The antibody Fv covered a patch of strands and loops on a chemokine interleukin-8-like domain-containing protein from Percomorphaceae, where lysines and arginines lay among aromatic side chains.

Target: MKATVGLLLLLLTVYCWAAGRKSVTPGECCFHFFTGRIPVNNIVSVTKTHSDCLEKGFVVHTAKGKRFCVGHSVTWAQDAFNKEQNSD

Starting Fv: VH: EVQLVESGGGVVQPGRSLRLSCAASGFTLSYFDLHWVRQAPGKGPEWVAVIWIDGSRTHSADSVKGRFTISRDNSFNTLYLQMNSLGPEDTAVYYCARDPGSIDSPGGDSFLDFWGQGTLVTVSS VL: QSVLTQPPSVSGAPGQRVTISCTGSSSNIGAGYYVHWYQQLPGRAPKLLIFDDDYWQSGVPDRFSGSKSGTSASLAITGLQTEDEAYYYCQSSLGSGGEIVFGGGTKVTVL

Folding the sequences together gives this model.
Amino acid sequence: MKATVGLLLLLLTVYCWAAGRKSVTPGECCFHFFTGRIPVNNIVSVTKTHSDCLEKGFVVHTAKGKRFCVGHSVTWAQDAFNKEQNSD
Amino acid sequence: EVQLVESGGGVVQPGRSLRLSCAASGFTLSYFDLHWVRQAPGKGPEWVAVIWIDGSRTHSADSVKGRFTISRDNSFNTLYLQMNSLGPEDTAVYYCARDPGSIDSPGGDSFLDFWGQGTLVTVSS
Amino acid sequence: QSVLTQPPSVSGAPGQRVTISCTGSSSNIGAGYYVHWYQQLPGRAPKLLIFDDDYWQSGVPDRFSGSKSGTSASLAITGLQTEDEAYYYCQSSLGSGGEIVFGGGTKVTVL
């Protein structure tokens, strides 16, 4: 009984911690999209927003340590994403 | 289309008050820090005040501190500037502007990606 | 006076290159704060051109470029065109409190 209660409390704390870190939205979503251009040599990585997000796009991580949301139709971000996926 | 439209400017006597409004459309105001910037005739821009996304934090230039209050109403997509004890030195075009920041690093490095067309405030003796 | 110092004017012929300096101090640009650039046409609001030193706002052609070194930043305009005649302002931050400062402005004249 004590061990079962301890495991249940541990699972509840992990669940609450995960739920509290995100607003029930799985993965990272964007709510405002950057409309400018970033020099190619400043792009460190490009990841997609989660497939369940209302608006699809990319999260672009820059050499300056900033991250920007960029729309899914933006060509330079698509190219950077595809290049990263094909890099080995 | 992203728009910011200021209103409430006019001619007032010294010591009087005005309230400026800035109506936003084409975007959700609550995702942005918001600024007022003014420009006296023939001069460059001068920063006036900022209100952060949560609306609980504000900061104003020393030249207007205690006289001007910035506020926002996210439900009406509107920014305000209450200007009290106006003097001739406050004569300027007043712009509202938005600050998108970045996802990770909002503090201390602001830029203004869209500006309204401005509203003129003239304080005449 | 302006915390950020710009020359009051620069000029060039169409097709030429002009540069606009923005000189700060160790407490702003020299502390690593980014420099942003605005264009202001007569009777209009300022419009963002360059932000975070060298990133472009939407619709800004490649002939505009920004750079930063030490306590100074620069905006270059290559292939100067008559519609580039305007005032240009640099802007940076003063600490983490949300205060921003503008340069005094530079008038670009196309000869």
């Amino acid at each position: 009984m004590k061990a079962t209660v301890g495991l249940l409390l541990l699972l509840l704390t992990v669940y609450c911690w995960a739920a509290g870190r995100k607003s029930v939205t799985p993965g990272e979503c964007c709510f405002h999209f950057f409309t400018g251009r970033i020099p190619v040599n400043n792009i460190v990585s490009v990841t997609k927003t989660h497939s369940d997000c209302l608006e699809k796009g990319f999260v672009v991580h820059t050499a300056k340590g900033k991250r920007f949301c960029v729309g899914h139709s933006v060509t330079w971000a698509q190219d950077a994403f595809n290049k990263e996926q094909n890099s080995d | 289309e992203v728009q910011l439209v200021e209103s409430g400017g006019g001619v007032v006597q010294p010591g009087r008050s005005l309230r400026l409004s800035c109506a936003a459309s084409g975007f959700t105001l609550s995702y942005f820090d918001l600024h007022w910037v003014r420009q006296a005739p023939g001069k460059g821009p001068e920063w006036v005040a900022v209100i952060w996304i949560d609306g609980s934090r504000t900061h104003s230039a020393d030249s207007v501190k205690g006289r001007f209050t910035i506020s926002r109403d996210n439900s009406f997509n509107t920014l305000y500037l209450q200007m009290n004890s106006l003097g001739p030195e406050d004569t300027a075009v007043y712009y509202c502007a938005r600050d998108p920041g970045s996802i990770d690093s909002p503090g201390g490095d602001s830029f203004l990606d869209f500006w309204g067309q401005g509203t003129l405030v003239t304080v005449s003796s | 006076q302006s915390v950020l110092t710009q020359p009051p004017s620069v000029s060039g012929a169409p097709g030429q290159r002009v540069t606009i300096s923005c000189t700060g101090s160790s407490s702003n640009i020299g502390a690593g704060y980014y420099v942003h650039w605005y264009q202001q046409l007569p009777g209009r609001a300022p419009k963002l051109l360059i932000f975070d030193d060298d990133y472009w706002q939407s619709g800004v052609p490649d002939r505009f470029s920004g750079s930063k070194s030490g306590t100074s930043a620069s905006l270059a305009i290559t292939g100067l065109q008559t519609e580039d005649e305007a005032y240009y302002y640099c802007q940076s931050s003063l600490g983490s409190g949300g205060e921003i400062v503008f340069g005094g402005g530079t008038k670009v004249t196309v000869l």

All structures and binding changes were predicted by computer, and none was measured. Numbering is sequential along each chain; binder residues are labelled heavy or light, and unlabelled residues are the target's.

The first mutant put asparagine in place of heavy Asp33, aspartate in place of heavy Ser105 and glycine in place of light Tyr55. Only the tyrosine had steady contacts, lying against Ile38, Pro39, Lys64 and Phe68 and hydrogen-bonding to Asn42 and Thr62. A predicted gain made this the parent sequence. The glycine merely grazed Arg37 and Pro39, but heavy Asp109 reached Lys66 and heavy Phe111 met Phe34. Removing the ring may have let the Fv settle differently, though no substitution was isolated.

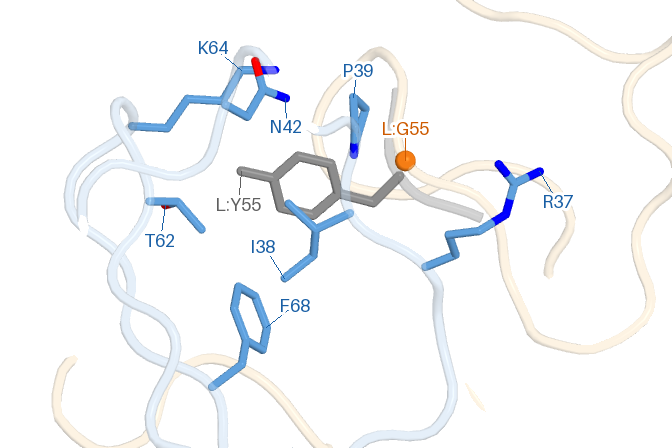
Glycine (orange) in place of light Tyr55 (gray), with target residues including Pro39, Asn42 and Phe68 in blue. Only one of the repeated predictions is pictured each time, with dashes for its possible hydrogen bonds; the description keeps to bonds found in a majority of the models.

Next came glycine in place of heavy Tyr31, glutamate in place of heavy Gly101 and aspartate in place of light Gly55. The tyrosine had rested on Phe31 and His32; the heavy glycine had grazed Phe68, the light one Arg37 and Pro39. The predicted loss was large. No reliable pose emerged to explain it.

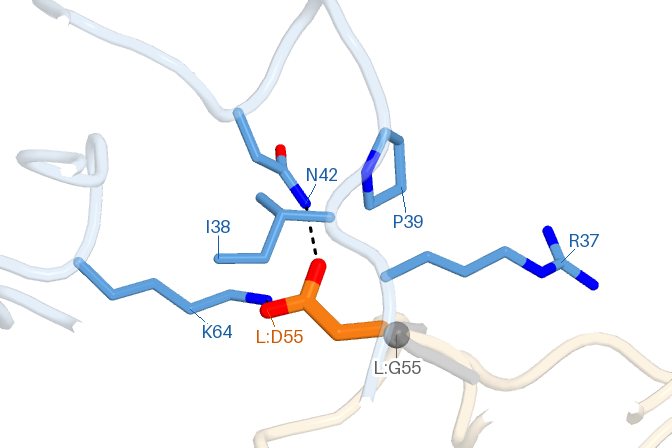
Aspartate in place of light Gly55, with target Arg37 and Pro39.

Another mutant carried leucine in place of both heavy Tyr31 and light Trp56, and isoleucine in place of light Ser58. These had touched, respectively, Phe31 and His32, Arg37 and Pro39, and Thr35. A large predicted loss followed. The complex could not be placed confidently, so lost aromatic packing was only a possible cause.

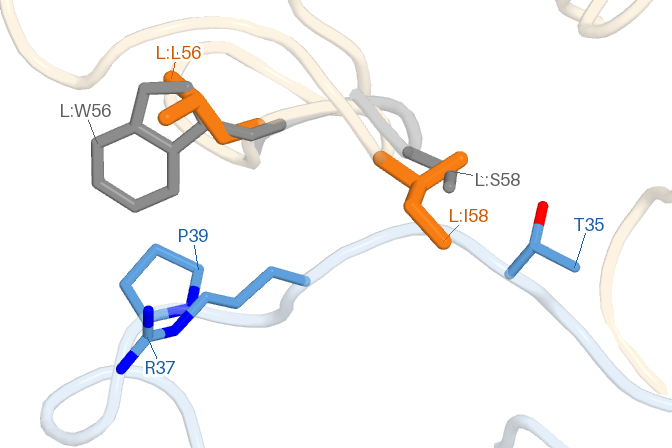
Leucine and isoleucine in place of light Trp56 and Ser58, with target Thr35, Arg37 and Pro39.

Leucine in place of heavy Gly108, which lacked steady contacts, accompanied aspartate in place of light Tyr34, which had lain against Lys64 and Lys66 and hydrogen-bonded to the Lys64 backbone. The pair brought a predicted gain and joined the parent sequence. The aspartate formed salt bridges with both lysines, while the leucine brushed Lys66. Charge pairing was the likelier cause, although the leucine may have contributed.

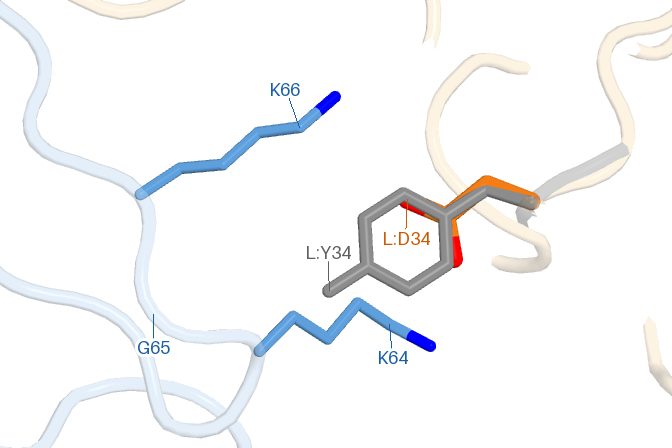
Aspartate in place of light Tyr34, with target Lys64 and Lys66.

Asparagine in place of heavy Gly101, at the edge of Phe68, was tried with arginine in place of heavy Phe111, which had packed against Phe34 and Phe68. This produced a large predicted loss. The asparagine skimmed Lys66, the arginine sat near that same lysine, and heavy Ile103 lost its backbone hydrogen bond to Arg67. Trading aromatic packing for charge repulsion probably hurt.

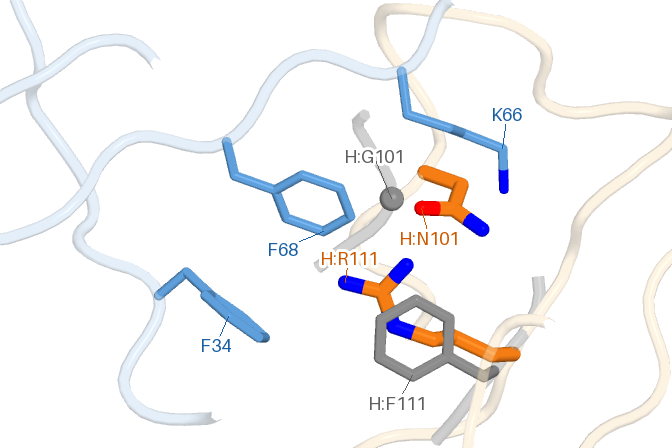
Arginine and asparagine in place of heavy Phe111 and Gly101, with target Phe34, Lys66 and Phe68.

Alanine went in place of both heavy Ser110, which had no steady partner, and light Gln57, which had brushed Thr35 and Gly36. The result was a predicted gain, and both entered the parent sequence. The alanines offered only a faint light-chain touch on Gly36, but heavy Asp109 acquired a salt bridge to Lys66, suggesting an indirect effect through loop shape.

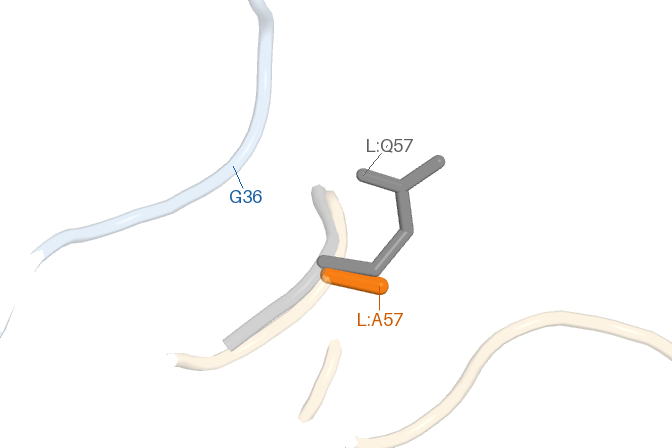
Alanine in place of light Gln57, with target Gly36 and the old binder overlaid on the new pose.

The next mutant had leucine in place of heavy Gly101, beside Phe68, and serine in place of heavy Pro106, which made no lasting contact. Predicted binding was essentially unchanged. The leucine grazed Arg67 and the serine stayed free. Heavy Asp109 and light Asp34 lost their salt bridges to Lys66, perhaps offset by new contacts elsewhere.

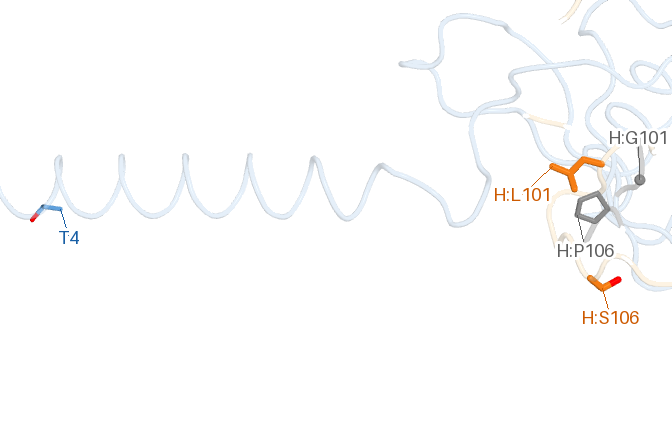
Leucine and serine in place of heavy Gly101 and Pro106, with target Thr4.

Valine in place of heavy Ser102, which had leaned on Lys66, came with leucine in place of light Tyr33, which had no steady contact. Neither a clear gain nor a loss was predicted. The valine only brushed Arg67 and the leucine found no partner, so neither original side chain seemed essential.

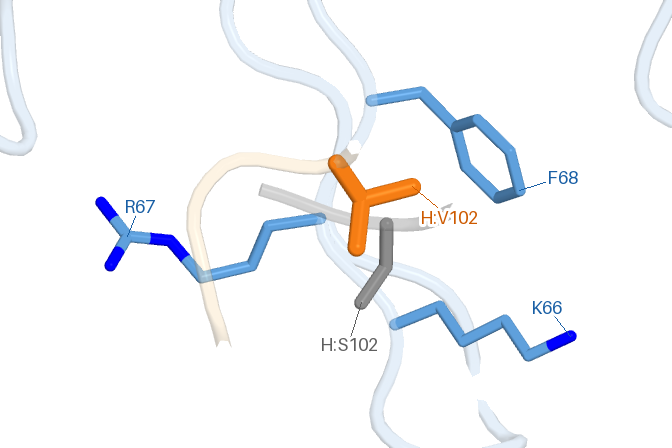
Valine in place of heavy Ser102, with target Lys66, Arg67 and Phe68.

Tyrosine was then put in place of both light Phe51, which had covered Phe34, Gly36 and Arg37, and light Asp53, which had paired with Lys64. The mutant showed a predicted loss. Light Tyr51 hydrogen-bonded to the Arg37 backbone, but light Tyr53 merely rested on Lys64, and light Asp34 lost its bridge to Lys66. Weaker charge pairing was a plausible reason.

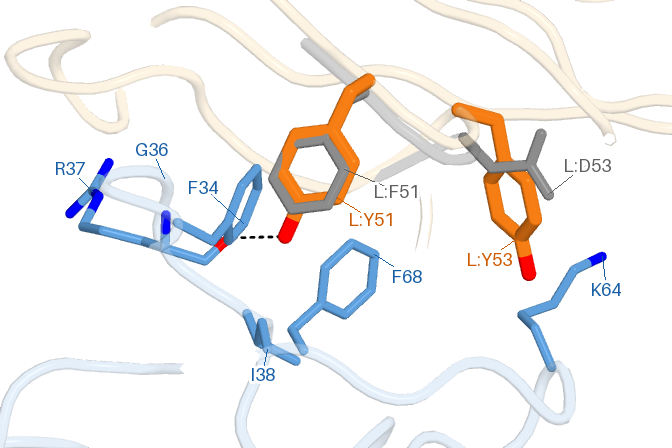
Tyrosines in place of light Phe51 and Asp53, with target Phe34, Arg37 and Lys64.

One mutant combined asparagine in place of heavy Phe27, glutamine in place of heavy Tyr31 and aspartate in place of heavy Phe32. The first had no steady contact; the others had met His32, the tyrosine also Phe31. A loss was predicted. Those contacts survived, and the glutamine added a backbone hydrogen bond to His32, but heavy Pro100 left Phe34. Polar side chains may have suited this aromatic patch less well.

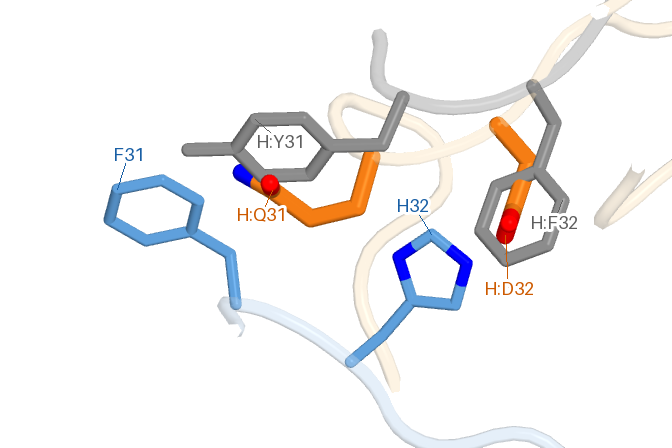
Glutamine and aspartate in place of heavy Tyr31 and Phe32, with target Phe31 and His32.

Serine in place of heavy Asp109, a salt-bridge partner of Lys66, was combined with tyrosine in place of light Gly55 and valine in place of light Ala57, which had skimmed the loop from Gly36 to Pro39. Together they caused a large predicted loss. The serine hydrogen-bonded to Lys66, the valine brushed Gly36 and the tyrosine regained much of its original packing, yet heavy Pro100 and heavy Phe111 left Phe34. The ring may have displaced the heavy chain, or the missing charge may have mattered.

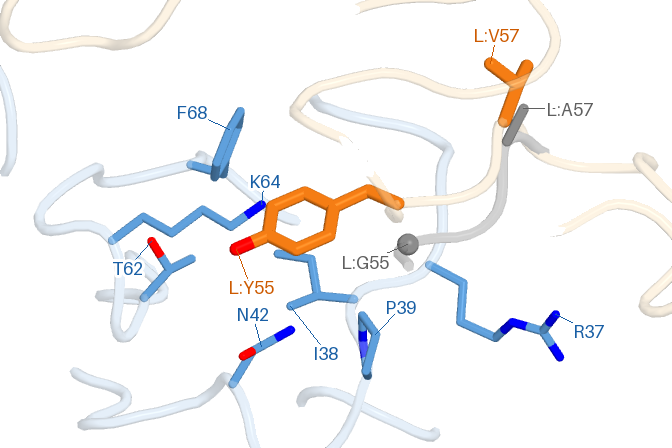
Tyrosine and valine in place of light Gly55 and Ala57, with target Ile38, Pro39 and Phe68.

Threonine in place of heavy Phe32, which had touched His32, was paired with tryptophan in place of light Phe51, which had lain over Phe34, Gly36 and Arg37. The prediction was a large loss. The threonine scarcely reached His32, which heavy Tyr31 also left, while the tryptophan met Phe34, Ile38 and Phe68. Either size change could have disturbed the fit.

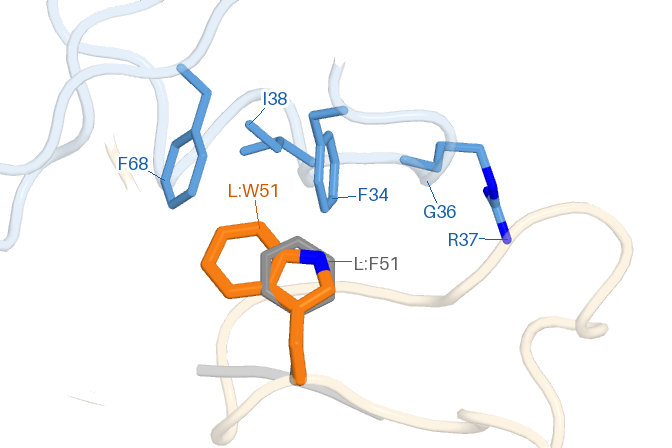
Tryptophan in place of light Phe51, with target Phe34, Ile38 and Phe68.

Aspartate in place of heavy Phe32, the neighbour of His32, returned alongside leucine in place of heavy Asp104, which had formed a salt bridge with Arg67. This gave a predicted loss. The aspartate hydrogen-bonded to His32, and the leucine touched Arg67 without pairing its charge. Heavy Ile103 also slipped off Phe68 and Cys69, possibly adding to the cost.

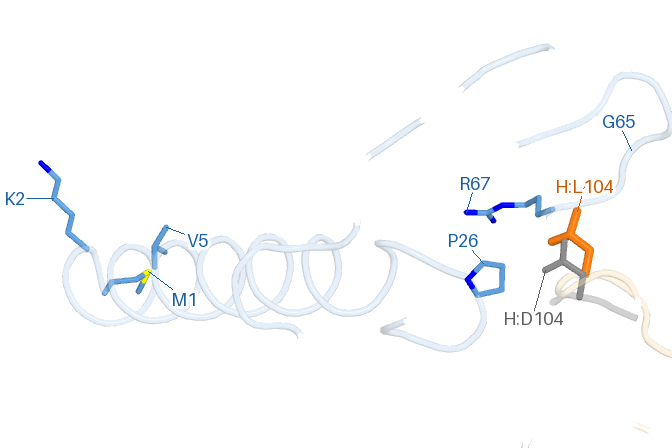
Leucine in place of heavy Asp104, with target Gly65 and Arg67.

Phenylalanine went in place of heavy Gly101, beside Phe68, and leucine in place of heavy Ile103, which had lain along Arg67, Phe68 and Cys69. Predicted binding held about level. The phenylalanine engaged His32; the leucine kept the backbone bond to Arg67 and reached Val59. New packing may have balanced the salt bridges lost at Lys66.

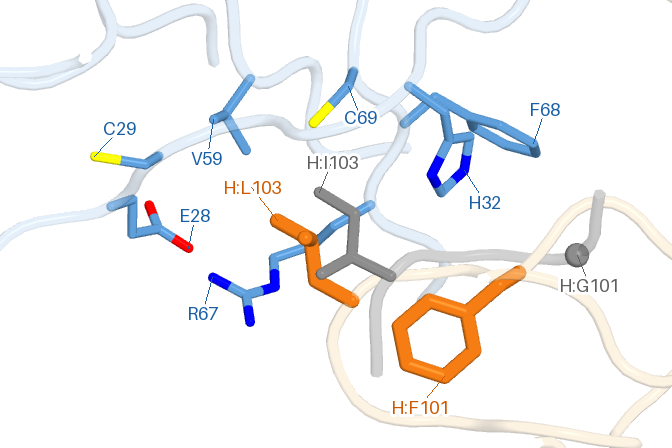
Leucine and phenylalanine in place of heavy Ile103 and Gly101, with target His32, Val59 and Arg67.

Tryptophan in place of heavy Tyr31, which had covered Phe31 and His32, was tested with leucine in place of heavy Asp104, the partner of Arg67. A predicted loss resulted. The tryptophan kept the tyrosine's contacts, the leucine met Arg67 and Cys69, and heavy Asp105 took over the salt bridge. Heavy Ile103 again lost packing, hinting that heavy Asp104 helped position the loop.

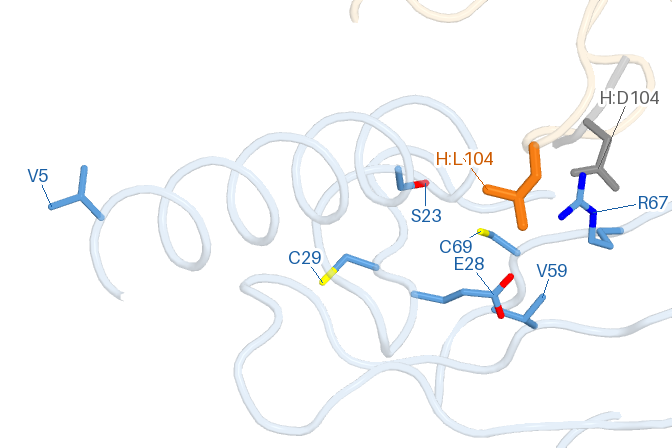
Leucine in place of heavy Asp104, with target Val59, Arg67 and Cys69.

The best design was the sixth mutant, a large predicted gain over the start. It carried heavy Asn33, Asp105, Leu108 and Ala110, and light Asp34, Gly55 and Ala57.

Its sequence: VH: EVQLVESGGGVVQPGRSLRLSCAASGFTLSYFNLHWVRQAPGKGPEWVAVIWIDGSRTHSADSVKGRFTISRDNSFNTLYLQMNSLGPEDTAVYYCARDPGSIDDPGLDAFLDFWGQGTLVTVSS VL: QSVLTQPPSVSGAPGQRVTISCTGSSSNIGAGYDVHWYQQLPGRAPKLLIFDDDGWASGVPDRFSGSKSGTSASLAITGLQTEDEAYYYCQSSLGSGGEIVFGGGTKVTVL

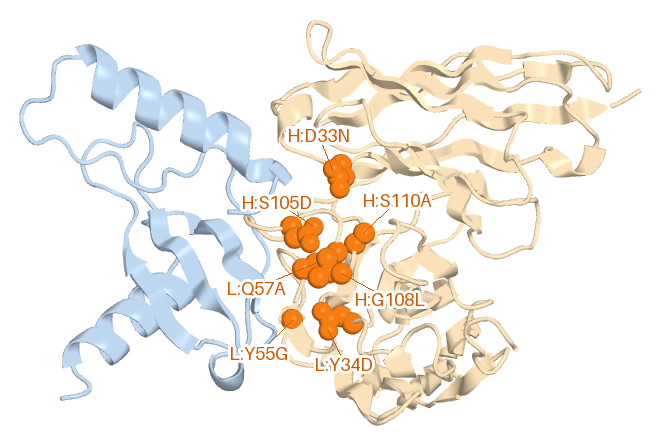
The whole complex, with the target pale blue, the binder pale orange and the substituted side chains as orange spheres.

The predictions favored acidic side chains facing the target's basic ones: light Asp34, light Asp52 and heavy Asp109 at Lys66, light Asp53 at Lys64, heavy Asp104 at Arg67 and light Asp62 at Arg37, although some Lys66 bridges seemed replaceable. They also favored aromatics, with heavy Tyr31 and heavy Phe32 at His32, heavy Phe111 and light Phe51 at Phe34, and light Trp56 at Arg37 and Pro39. An aliphatic residue at heavy position 103 held the backbone bond to Arg67, and small residues appeared to suit light positions 55 and 57. The changes to avoid, all inferred from combined substitutions, were positive charge near Lys66, removal of those aromatic rings, loss of the acids at heavy 104 or light 53, and extra bulk at light 51 or 55.